# Mutating a minibinder against a bacterial Na+/H+ antiporter subunit

The target was a Na+/H+ ion antiporter subunit from Pseudobacteriovorax antillogorgiicola, possibly a single domain of it. Its site combined an exposed strand edge, a largely hydrophobic surface of helices and loops, and an acidic patch. All structures and outcomes here were computed, with no affinity measurements behind them.

Target sequence: MSMINKPWLLTKFIGIYCADLFYSACKIAWDVATIRDHSSPGIVKVPLEKQSDPEVTLLANLITFSPGTMVVDLAPDKSFALVHFMFIDTPDEAIATIKTLESRILELLR

Starting 77-residue binder: DPEYFKYGSIKEFAKEMLKVVKKYSKEKGPFSPPIDFVKKKIEEAVENGDASPKEIKFLLFILQFLLLLDFFAELAQ

Predicted complex (target, then binder):
């Protein structure tokens, strides 16, 4: 990776990540504030692109530190991750959420 | 089967998160004191079984946000 100044890519990444964070926080706040339990916890297997150790580490950390999501296991060859969600609508949507974040990380770091 | 799906639980989520915090709290950050406090509250809630799922979800939210703040503080160094 070259030492390129990428202020726009970094700003865009942070902005989108923060927007997703606020959405997740609102979902949890709404669930906690209501009588009805809206949580639908589940674990999905998310296939990963071939990526370096720093790229995987960043992805796992950002998933785990986002409220409502966590990496619970990573394949030894890093071909997939098991991700635990508090709120799953469908497994396909959950996988897409992680794949979108992976794509943004790869765009930022490559 | 194009995807794998396994039912989870909030209690399982909490137990798995406590393992992550244990690994992360070995490296002190600016938010380690409140992280340790919330970690203890989650441990008490999971072990005693008295806490509601909503209380556990709220504590987990606070914990994950603090971990994120710690992570970003480390990146800024």
């Amino acid at each position: 990776m070259s030492m390129i100044n990428k202020p726009w890519l970094l700003t865009k990444f942070i902005g989108i990540y923060c927007a997703d964070l606020f959405y997740s926080a609102c979902k949890i706040a709404w669930d906690v504030a209501t009588i009805r339990d809206h949580s639908s916890p589940g674990i999905v297997k998310v296939p990963l692109e071939k990526q370096s150790d720093p790229e995987v580490t960043l992805l796992a950390n950002l998933i785990t530190f986002s409220p409502g999501t966590m990496v619970v296991d990573l394949a030894p060859d890093k071909s997939f991750a098991l991700v635990h969600f508090m709120f799953i609508d469908t497994p396909d949507e959950a996988i897409a959420t992680i794949k979108t974040l992976e794509s943004r990380i790869l765009e930022l770091l490559r | 089967d194009p995807e794998y799906f396994k039912y989870g639980s909030i209690k399982e989520f909490a137990k798995e998160m406590l393992k992550v915090v244990k690994k992360y709290s070995k490296e002190k950050g600016p938010f380690s004191p409140p992280i340790d406090f919330v970690k203890k509250k989650i441990e008490e809630a999971v072990e005693n079984g008295d806490a509601s799922p909503k209380e556990i979800k709220f504590l987990l939210f606070i914990l994950q946000f603090l971990l994120l703040l710690d992570f970003f503080a480390e990146l800024a160094q």

The binder's short strand paired with the target's I43 and K45, while its first and third helices covered the neighbouring surface. All mutations were in the binder. Each candidate was made from, and compared with, the reference, meaning the best design so far.

## Candidate 1: Y24→H/F61→T/Q64→M/L67→E

This combination was predicted to be severely damaging. No reliable binding mode emerged. In the reference, binder Y24 and L67 rested on target F65, F61 covered target A25, I28 and P67, and Q64 hydrogen-bonded to the target backbone at T64, S66, G68 and T69. Methionine cannot replace those bonds, and the other mutations made hydrophobic contacts more polar, so any could have contributed.

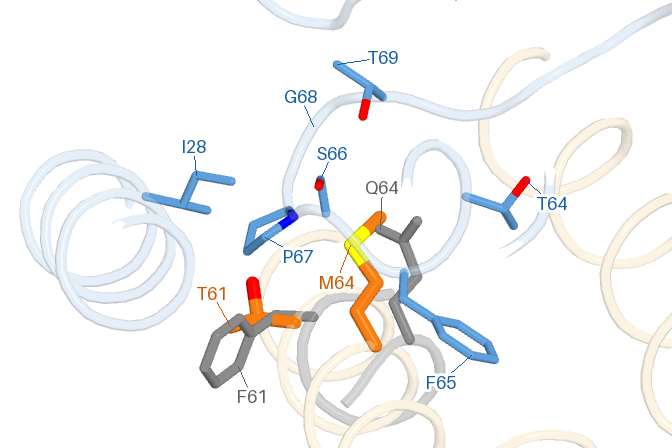
Q64→M and F61→T near target I28 and T64–T69, with old side chains gray, new ones orange and target residues blue. In every panel, a dashed line is a polar contact in that particular model; some don't hold up in repeat predictions, and the text doesn't count them.

## Candidate 2: E3→L/K6→P/L60→H/F71→L

Together these mutations were predicted to be highly damaging, leaving the placement uncertain. Binder K6 had paired with target I43 through its backbone, and proline lacks the amide hydrogen used in strand pairing. Binder L60 had contacted target M86, and F71 had lain against target L58, N61, L62 and F65. Removing binder E3's charge near target D92 did not rescue the set.

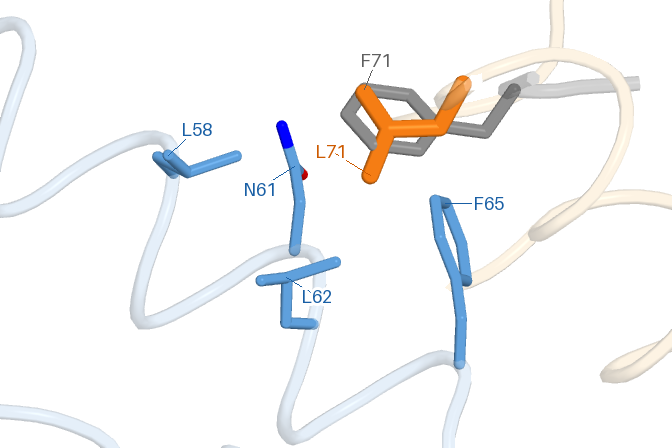
F71→L beside target L58, N61, L62 and F65.

## Candidate 3: F61→W/F71→N

The pair was predicted to be severely damaging. No dependable complex was obtained. Tryptophan may have crowded the target's A25, I28 and P67, while the small, polar asparagine was probably a poor match for its L58, L62 and F65. The effects could not be separated.

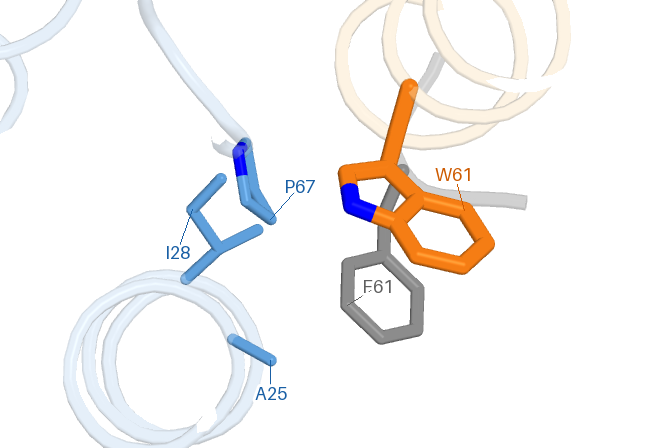
F61→W beside target A25, I28 and P67.

## Candidate 4: F5→Y

This mutation was predicted to be damaging. Binder F5 had nestled against target G42, I88 and P91, whereas tyrosine contacted I43 and bonded to its backbone. Strand pairing increased, but binder F13 lost target G68, T69 and M70. The hydroxyl may have suited the nonpolar spot poorly and shifted the binder.

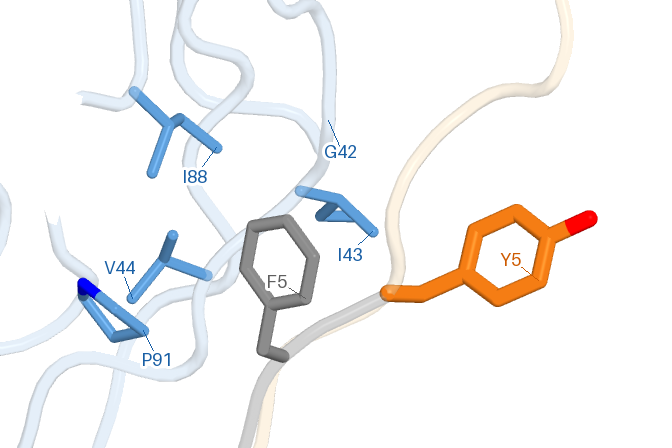
F5→Y among target G42, I43, V44, I88 and P91.

## Candidate 5: S9→Y

Tyrosine here was also predicted to be damaging. The binder's serine had only grazed target P41 and H84; tyrosine packed against both and hydrogen-bonded to H84. However, binder K57 and L60 lost target M86, suggesting that the added bulk disturbed neighbouring packing.

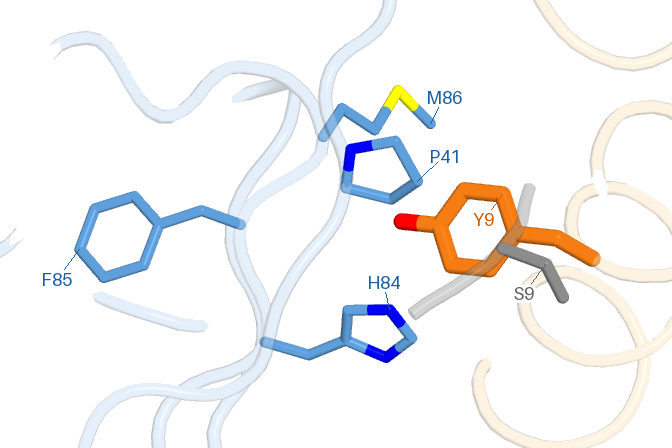
S9→Y beside target P41, H84, F85 and M86.

## Candidate 6: K6→P/F13→Y/E16→K/F71→I

These mutations were predicted to be very damaging. The binder could not be placed confidently. Proline again threatened pairing with target I43, and isoleucine removed the ring beside target F65. Binder F13, which had lain against target G68–M70, H84 and M86, gained a hydroxyl, while position 16 reversed its charge beside target M70 and V72. No single cause was isolated.

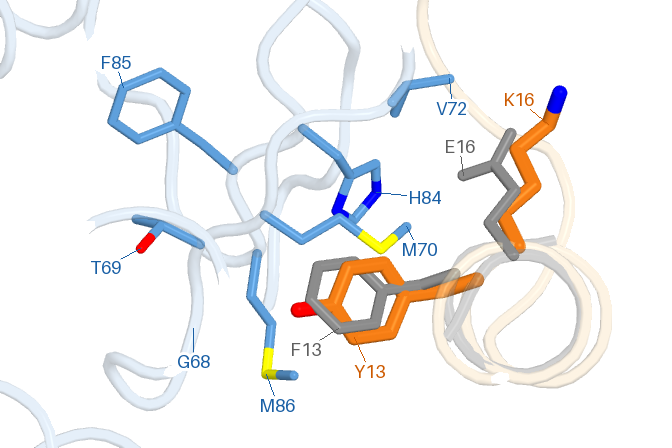
F13→Y and E16→K near target G68–M70, V72 and H84–M86.

## Candidate 7: M17→A/K57→E/F61→V/F71→L

The set was predicted to be severely damaging, and gave no trustworthy pose. Binder K57 had formed salt bridges with target D31 and D37, which would be expected to repel glutamate. The other mutations shrank hydrophobic side chains, including binder M17 against target T64 and M70, and may have compounded the loss.

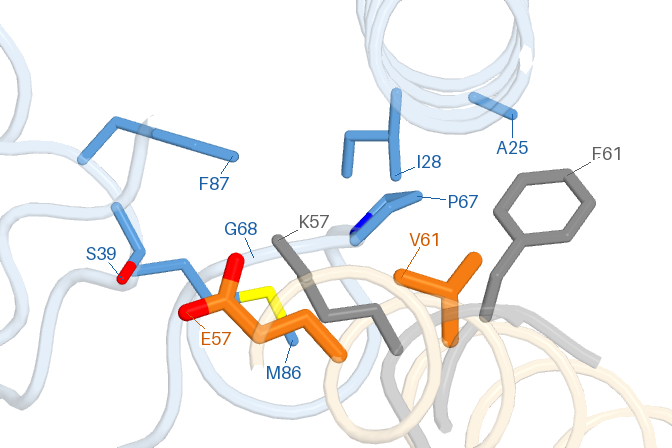
K57→E and F61→V near target A25, I28, S39, P67 and M86.

## Candidate 8: K6→E

This charge reversal was predicted to be advantageous, and became the reference. Glutamate kept the backbone bond to target I43 but lost lysine's packing against it. Elsewhere, binder Y4 gained target L82 and binder K57 lost target M86. These small changes did not clearly explain the improvement.

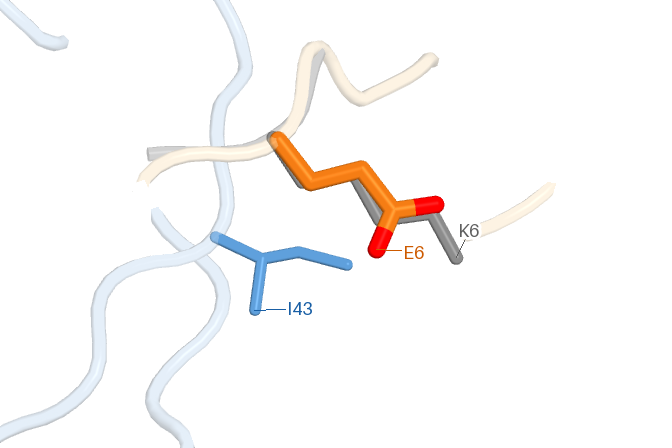
K6→E beside target I43.

## Candidate 9: D1→Y/P2→Y/E12→H/P53→Y

Against the new reference, this set was predicted to be highly damaging. Like the residues they replaced, the tyrosines made little or no target contact, and histidine retained glutamate's packing on target H84. Binder Y4 lost its packing on target K45, and binder E16 its hydrogen bond to H84. The added aromatic surface thus brought no useful contact.

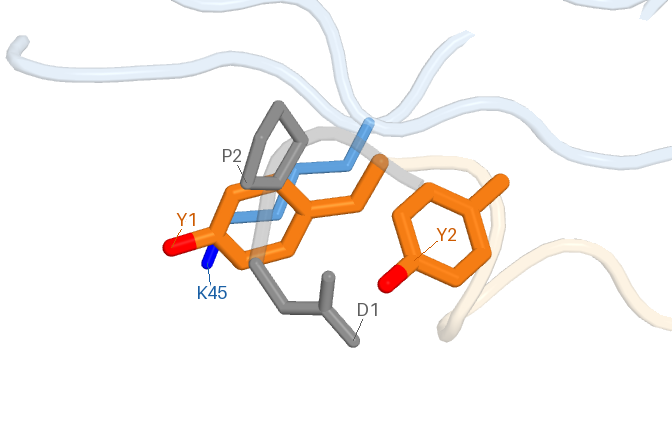
P2→Y and D1→Y near target K45, with the old binder overlaid on the new pose.

## Candidate 10: K26→F

The mutation was predicted to be damaging. Neither residue in this binder loop contacted the target consistently. Binder V20 moved from target T64 to M70, while binder K57 and L68 lost packing on target S39 and Y17, respectively. The effect was presumably indirect.

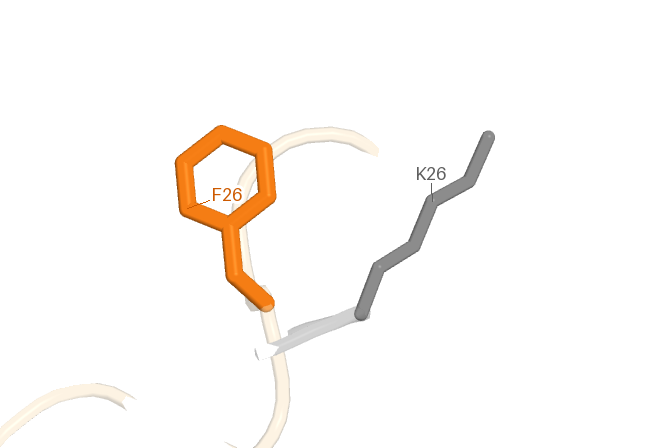
K26→F, with no target residue close enough to be drawn.

## Candidate 11: L68→F

This single mutation was predicted to be severely damaging. Binder L68 had fitted against target Y17, L21 and F65, and phenylalanine kept Y17 and L21 but lost F65. Binder F5, V20 and F71 also lost contacts. The larger, rigid ring probably fitted poorly, despite being hydrophobic.

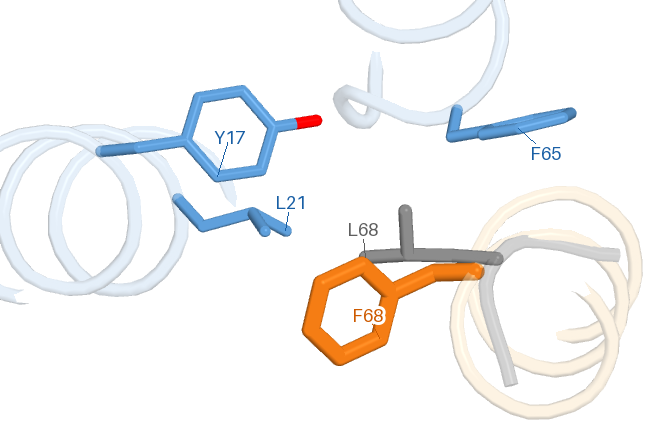
L68→F beside target Y17, L21 and F65.

## Candidate 12: F5→M/E6→R/I10→Y/F58→V

In combination, these were predicted to be very damaging. Methionine lost F5's packing on target G42, I88 and P91, and took over the backbone bond to target I43 from position 6. Tyrosine lost I10's contacts with target P41 and M86, and binder G8 no longer bonded to P41. Valine's closer contact with target V32 apparently could not offset this disruption around the strand.

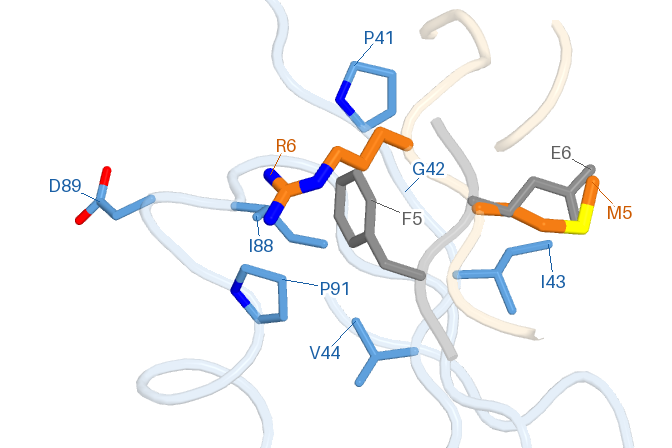
F5→M and E6→R along target P41–V44, I88 and P91.

## Candidate 13: F13→Y

On its own, this mutation was predicted to be damaging. Tyrosine preserved the binder's contacts with target G68–M70, H84 and M86 and added a hydrogen bond to the T69 backbone. However, binder F5 lost target G42 and binder M17 lost target T64. Accommodating and desolvating the hydroxyl may have cost more than the bond returned.

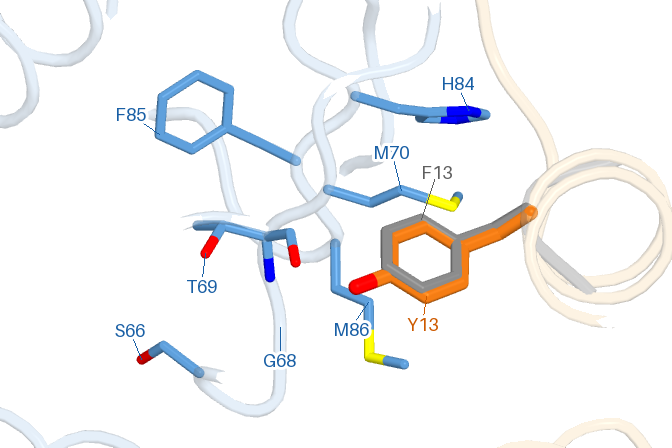
F13→Y among target G68–M70 and H84–M86.

## Candidate 14: Y7→W/G8→S/K23→R/F61→L

This combination was predicted to be advantageous, and was carried forward. Tryptophan packed against target S40 and I88, where tyrosine had made only glancing contacts with P41 and G42. Serine kept glycine's backbone bond to target P41 and added bonds to the P41 and G42 backbone and to H84. Leucine preserved the contacts with target A25, I28 and P67, while arginine just reached target V71. The gains at binder positions 7 and 8 plausibly outweighed packing lost on target G42 and T64, although no mutation was tested alone.

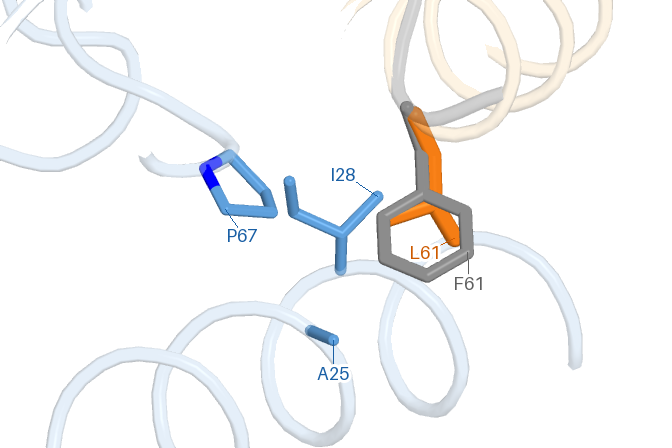
F61→L beside target A25, I28 and P67.

## Candidate 15: F5→I

Isoleucine was predicted to be tolerated, with no clear difference from the reference, which was retained. Both side chains contacted target V44, I88 and P91. In this background, nonpolar packing at binder position 5 apparently did not require a ring.

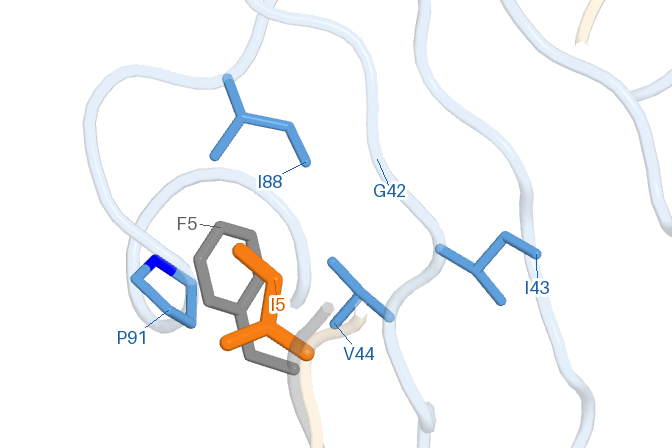
F5→I beside target V44, I88 and P91.

## Candidate 16: E6→F/E16→D

The pair was predicted to be advantageous, and became the reference. Phenylalanine kept the backbone bond to target I43. Aspartate, like glutamate, contacted target M70 and V72 and hydrogen-bonded to H84. Binder V20 and R23 newly engaged target V72, while binder Y24 gained target A60 but lost F65 and a hydrogen bond to N61. The shorter acid may have let the first helix settle differently, but neither mutation could be credited alone.

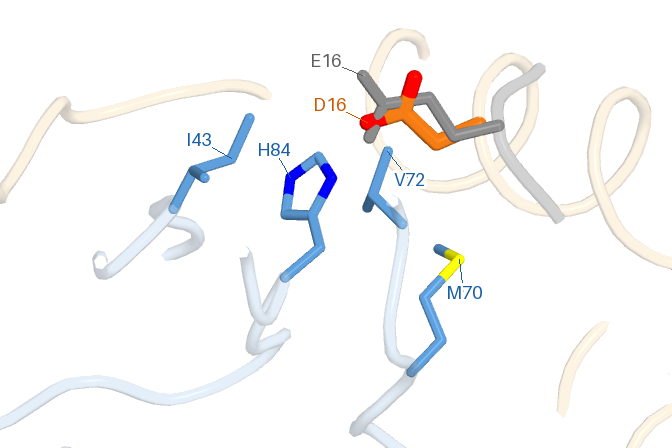
E16→D near target I43, M70, V72 and H84.

## Final design and target preferences

Candidate 16 was the best overall, with a confidently modelled interface and a large predicted advantage over the start. Its net mutations were K6→F/Y7→W/G8→S/E16→D/K23→R/F61→L.

Final sequence: DPEYFFWSSIKEFAKDMLKVVKRYSKEKGPFSPPIDFVKKKIEEAVENGDASPKEIKFLLLILQFLLLLDFFAELAQ

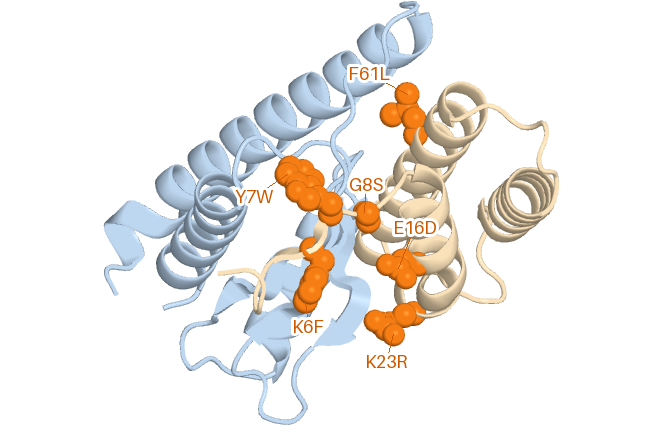
The final complex, with the target pale blue, the binder pale orange and side chains that differ from the start shown as orange spheres.

The predictions favored a binder strand paired with target P41, I43 and K45, with phenylalanine or isoleucine at binder position 5. Position 6 contributed mainly through its backbone and accepted varied side chains. Tryptophan at 7 and serine at 8, introduced together, extended this region's contacts. In the first helix, the favored arrangement placed binder I10 against target P41 and M86, F13 against G68–M70, and an acid at 16 beside target H84.

In the third helix, the favored designs kept binder K54 bonded to the target backbone, K57 facing target D31 and D37, and Q64 bonded to the backbone of the target's T64–T69 segment. Leucine or phenylalanine at binder position 61, together with L67, L68 and F71, covered the hydrophobic surface around target I28 and F65.

The predictions argued against tyrosine at binder positions 5, 9 and 13, even when it added hydrogen bonds, and against phenylalanine at 26 and especially 68. Proline at 6, an acid at 57 and replacements of F71 also appeared unfavorable, although they were tested only in combinations.